Researcher: A tryptophan sits among glutamates at this site on the HicB-like antitoxin of toxin-antitoxin system domain-containing protein from the Microgenomates group.

The target sequence: MRNKINQILSSNLHALLWREERWYVNECIELQLASQGKTKPEALKNLEEAIELYLEDEKVVPPKGYSDIELHNLSDMHSYA

The starting 90-residue minibinder: NNEENYISLERARRLVERAVRMANFHYESGKKSKPESRERLIKMIGKLVDQMYDDRGEISESSEEGRELVKKVEEYIALFERMKAELKAI

Modelled complex:
Amino acid sequence: MRNKINQILSSNLHALLWREERWYVNECIELQLASQGKTKPEALKNLEEAIELYLEDEKVVPPKGYSDIELHNLSDMHSYA
Amino acid sequence: NNEENYISLERARRLVERAVRMANFHYESGKKSKPESRERLIKMIGKLVDQMYDDRGEISESSEEGRELVKKVEEYIALFERMKAELKAI
Repeated sequence: MRNKINQILSSNLHALLWREERWYVNECIELQLASQGKTKPEALKNLEEAIELYLEDEKVVPPKGYSDIELHNLSDMHSYA
Repeated sequence: NNEENYISLERARRLVERAVRMANFHYESGKKSKPESRERLIKMIGKLVDQMYDDRGEISESSEEGRELVKKVEEYIALFERMKAELKAI
């Protein structure tokens, strides 16, 4: 079990983290699992635990992490129109 | 000063919807998990219940929409408690 989790984490899963009012929220974009916390480390710790527990099911196939991820501000599109 | 302590209804609705999605993930995982992991998933649903109670207190009930959202939050808390009970019974 422990080795399977380490192998899954090495597949380069990604989390986005952002602020919503008094919460730090994060979501694993490959799994669409989310968590939150009062601090960034707490939010990340909660998300990591959720991923570990979700992937313990042997029927769940861990996804391959996305490659070449970019974050774009769509308001920049107005400068080319 | 009550208005300074409230979150917007749009924000509150997003918090609720995310909590529901995550409770469903933990519940479905818990039905398939070994006992140790199921206990941890039950606790994660419990954390969502605690967060829902906190968020409920930040929703203004000055509008009908706010009162309806608070009622829905209470219904989801009851649902999450039933999810925990079902997992404990396995």

How do they meet?

Modeller: These structures and outcomes are all computed, with no binding measurements behind them. The binder's first two helices lie across the target's strands, which carry that tryptophan, W23, and an acidic helix bearing L53.

Researcher: Is M22W+R40V in the binder bad news for binding?

Modeller: Yes, predicted binding suffers badly. Originally, M22 in helix 1 rests against target L33 and A34, while R40 in helix 2 touches target L53 and forms salt bridges with E49 and E52. The variant cannot be placed reliably; added bulk or lost charge could be responsible.

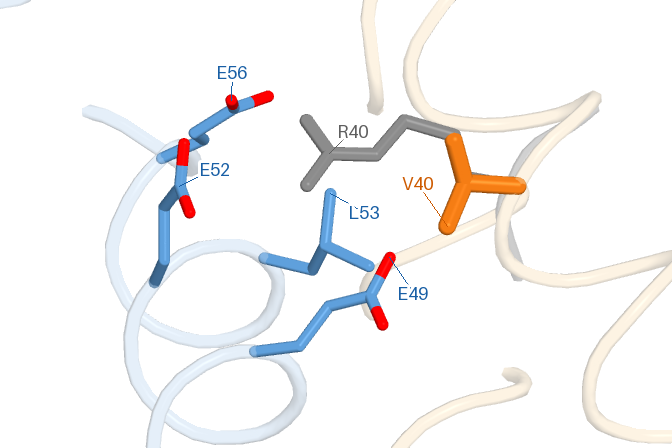
R40V is overlaid on the earlier pose, with the old side chain gray, the new one orange and target E49, E52, L53 and E56 blue. Here and below, any dashes link polar atoms that lie close in one sampled model; a bond that most other predictions lack is treated as absent in the text.

Researcher: Would you expect R18L+M22T to destabilise the complex?

Modeller: Yes, it is likely destabilised. Binder R18, in helix 1, pairs with target E20 and lies against V25 and A34. Leucine cannot make that salt bridge, and threonine is shorter and more polar than methionine, but the new arrangement is uncertain.

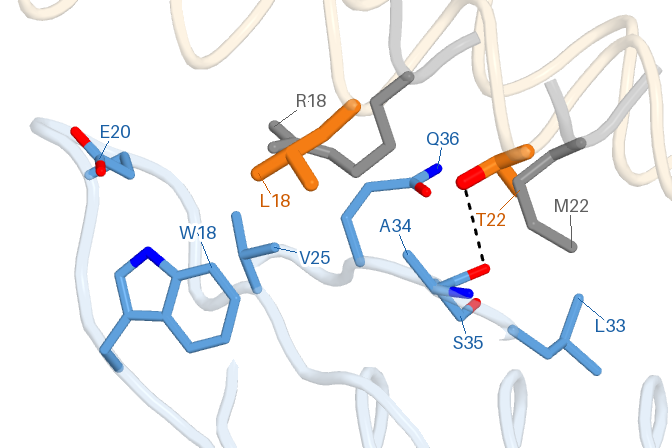
R18L+M22T is shown with target E20, V25, L33 and A34.

Researcher: Is K47Y+E58M worth synthesizing for tighter binding?

Modeller: No, it is predicted to bind worse. In helix 2, K47 only grazes target N46, whereas binder E58 forms a salt bridge with target R22. Losing that pairing may matter, though no dependable pose supports the inference.

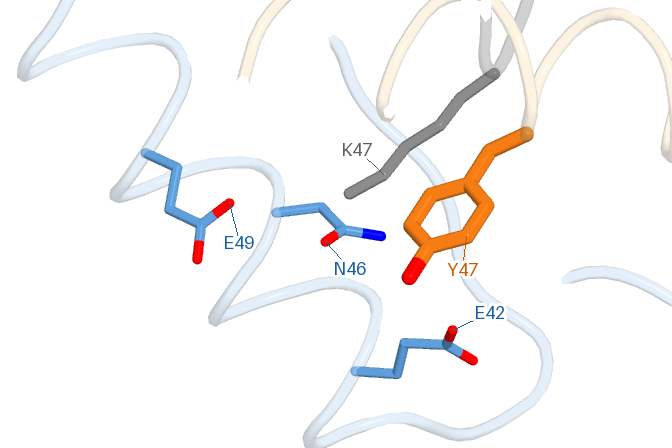
K47Y is shown with target E42, N46 and E49.

Researcher: How does binding shift, if at all, with R40K+M44I?

Modeller: It shifts downward in the prediction. Binder M44 lies against E49 and A50 on the target helix. Lysine keeps R40's charge, so reach or shape at either position may matter, but the new contacts are unresolved.

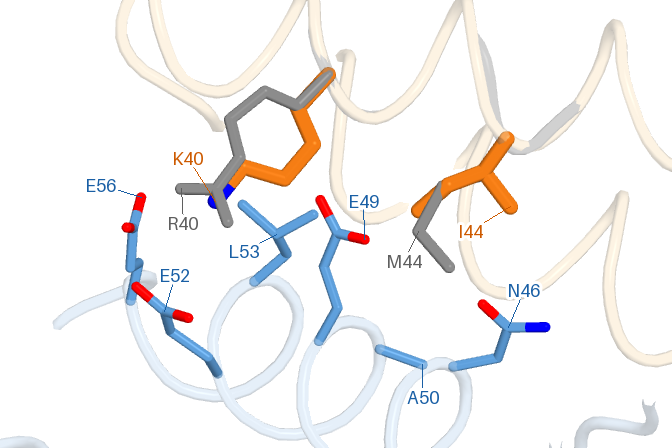
R40K+M44I is overlaid on the earlier pose beside target E49, A50, E52 and L53.

Researcher: Does K32R favour binding or disfavour it?

Modeller: It is predicted to favour it, and becomes the current lead. Binder K32, in helix 1, forms a salt bridge with target D57. Arginine keeps the bridge and also touches target K59, perhaps thanks to its longer reach and broader tip.

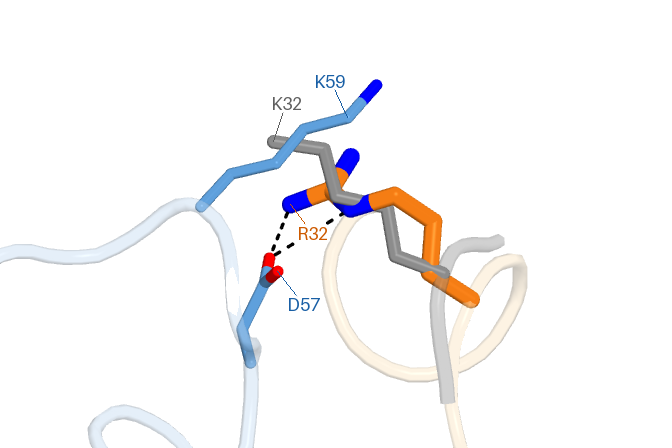
K32R is shown with target D57 and K59.

Researcher: With K32R carried forward, is M22K+S29G bad news?

Modeller: Yes, modelled binding suffers greatly, and the pose becomes uncertain. Lysine puts a charge where methionine meets nonpolar target L33 and A34. Binder S29 only brushes target Y54, but glycine could loosen helix 1, so either edit may contribute.

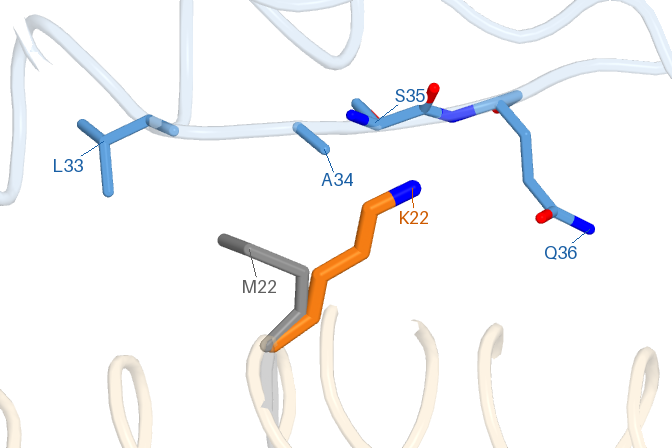
M22K is overlaid on the earlier pose beside target L33 and A34.

Researcher: Would you expect R11G+M22I to destabilise the complex?

Modeller: No, predicted stability stays about the same, and the current lead stands. Glycine gives up helix 1's salt bridge to target E21, and isoleucine keeps target A34 but loses L33. Meanwhile, binder L15 meets target E21 and W23, and binder D55 gains a hydrogen bond to that tryptophan, possibly compensating.

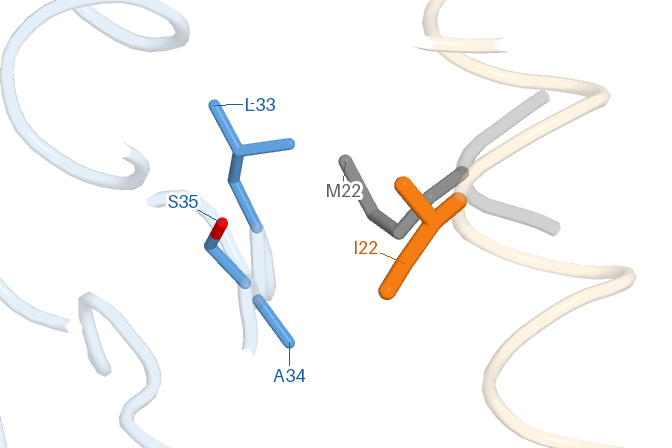
M22I is shown with target L33, A34 and S35.

Researcher: Is I7V+L41F worth making for tighter binding?

Modeller: No, expect weaker binding. Binder loop residue I7 leans on target E21, which the shorter valine scarcely reaches. Phenylalanine in helix 2 keeps L41's contact with target L53. Binder L15 gains target W23, but R18 loses target A34 and R40 its bridge to target E52, so the cost may be spread out.

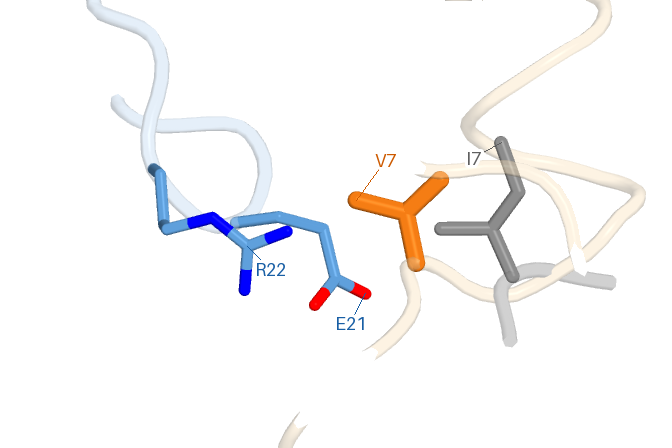
I7V is shown with target E21 and R22.

Researcher: How does binding shift, if at all, with R11Q+M44V?

Modeller: Computed binding shifts downward. Glutamine lacks the charge that R11 offers target E21, and valine has less reach than methionine toward target E49 and A50. Without a trustworthy pose, both explanations remain tentative.

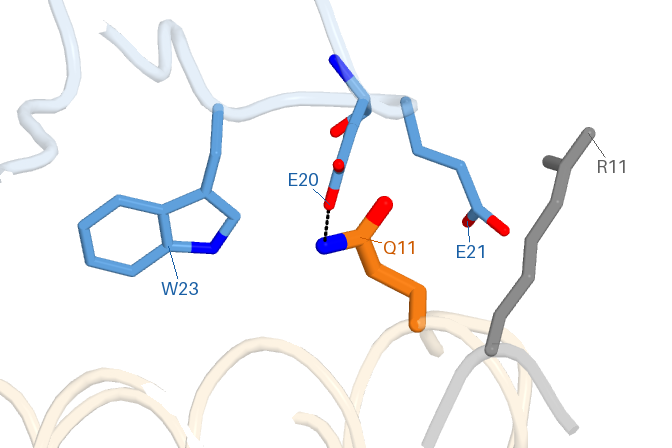
R11Q is shown with target E20, E21 and W23.

Researcher: Does L15I+R32G favour binding or disfavour it?

Modeller: It disfavours predicted binding. L15, in helix 1, only skims target E20, and isoleucine finds no lasting partner. Glycine loses R32's bridge to target D57 and contact with K59, plausibly the larger cost.

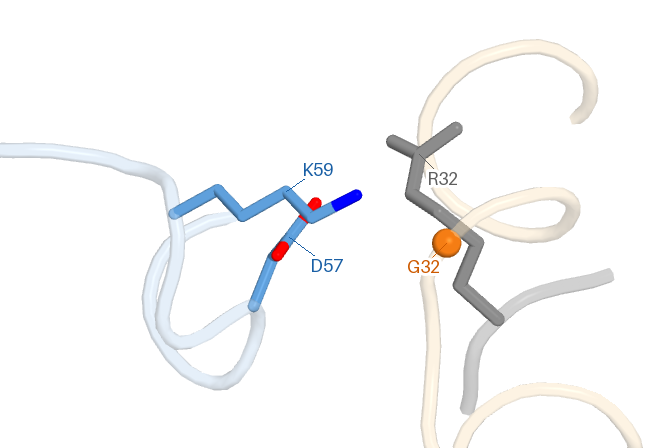
R32G is shown with target D57 and K59.

Researcher: Is M22R+R40L bad news for binding?

Modeller: Yes, predicted binding suffers severely, with no clear placement. The edits add charge opposite nonpolar target L33 and A34 and remove it opposite acidic E49 and E52, apparently a mismatch at both patches.

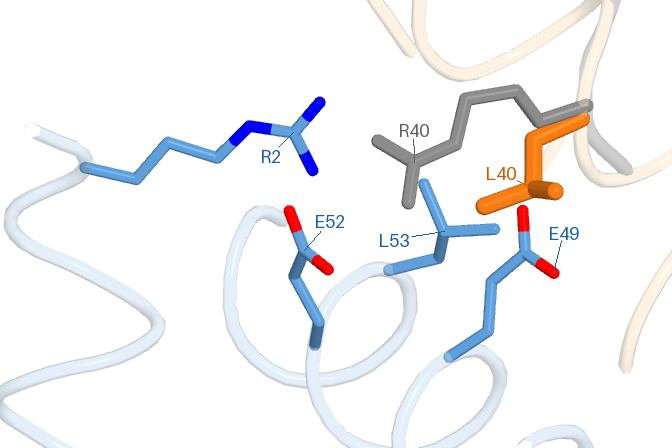
R40L is overlaid on the earlier pose beside target E49, E52 and L53.

Researcher: Would you expect E36K+M44I to destabilise the complex?

Modeller: Yes, it is likely destabilised considerably, and its geometry is unclear. Binder E36, in helix 2, has no consistent target partner, so its contacts explain nothing. Isoleucine branches near the backbone and may fit target E49 and A50 less well than methionine, but M44I is not isolated here.

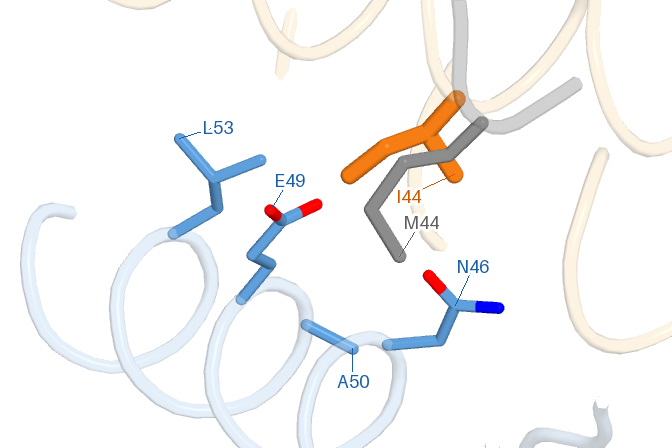
M44I is shown with target N46, E49, A50 and L53.

Researcher: Is M22L alone worth synthesizing for tighter binding?

Modeller: No, it is expected to bind worse. Leucine keeps target A34 but loses L33. Binder R21 also loses its hydrogen bond to the backbone of target Q32, although binder D55 gains one to target W23. Since R11G+M22I loses L33 without an overall penalty, that contact is probably only part of the explanation.

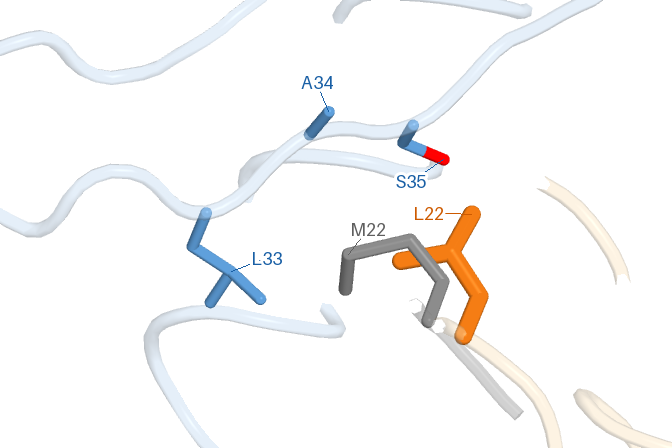
M22L is shown with target L33, A34 and S35.

Researcher: How does binding shift, if at all, with R18L alone?

Modeller: Modelled binding shifts downward. Leucine retains target V25 but loses A34 and the E20 salt bridge. Binder I7 and M22 also part from target E21 and L33, respectively. New contacts from binder S8 to target E21, and binder R11 to target W23 and Q36, apparently cannot replace arginine's combination of charge and a long nonpolar stem.

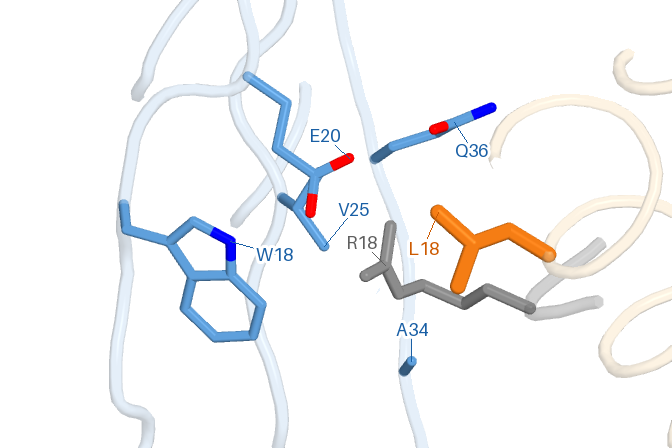
R18L is shown with target E20, V25 and A34.

Researcher: Does M22I+Q51M favour binding or disfavour it?

Modeller: It strongly disfavours predicted binding, leaving no reliable pose. Binder Q51, in helix 2, nestles against target W23 and hydrogen bonds to Q36, a polar role methionine fills poorly. M22I is tolerated alongside R11G, which casts suspicion on Q51M without isolating it.

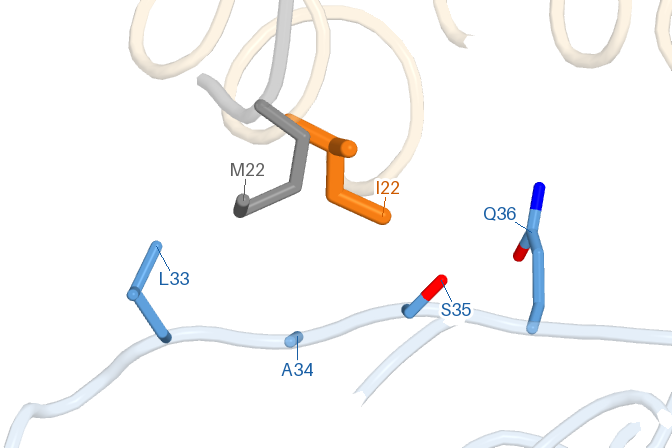
M22I is shown with target L33, A34, S35 and Q36.

Researcher: Is L41H+D55L bad news for binding?

Modeller: No, good news: predicted binding rises sharply, making this the current lead. Histidine keeps L41's contact with target L53, and leucine, like D55 before it in helix 2, only brushes target W23. Binder L15 gains contact with target W23 and Q36, including a backbone hydrogen bond to Q36, while binder M44 loses target A50. The binder may settle differently, but the edited residues' own contacts don't explain the gain, and neither edit can take sole credit.

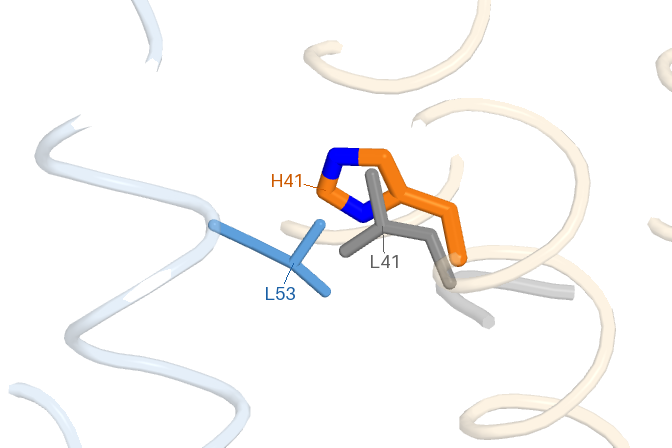
L41H is shown with target L53.

Researcher: Which design ranks best overall?

Modeller: K32R+L41H+D55L, which has a confidently modelled interface and is predicted to bind far better than the start.

Its sequence: NNEENYISLERARRLVERAVRMANFHYESGKRSKPESRERHIKMIGKLVDQMYDLRGEISESSEEGRELVKKVEEYIALFERMKAELKAI

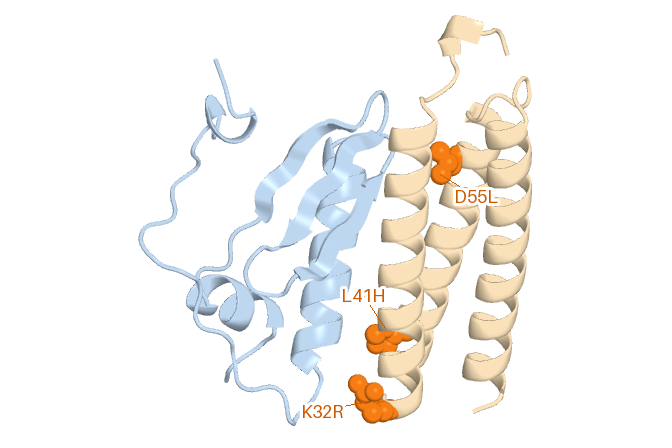
The whole final complex shows the target in pale blue and the binder in pale orange, with side chains that differ from the start as orange spheres.

Researcher: What does this target want from a binder?

Modeller: The predictions favour complementary charges around a nonpolar patch. Keep binder R18 against target E20, binder R40 against target E49, E52 and E56, and binder E58 against target R22 and K38. Arginine is favoured over lysine at binder position 32, although its contacts do not persist in the final model, where binder K34 pairs with target E58.

For packing, they favour flexible methionine at binder positions 22 and 44, with aromatic F25 joining M22 against target L33. Binder L15 and polar Q51 cover target W23 and Q36, and binder H41 and L55 are favoured as a pair.

They argue against leucine at binder position 18 or 22. More tentatively, because the edits come paired, avoid charge or great bulk at 22, glycine at 32, replacing R40 or Q51, and branched side chains at 44.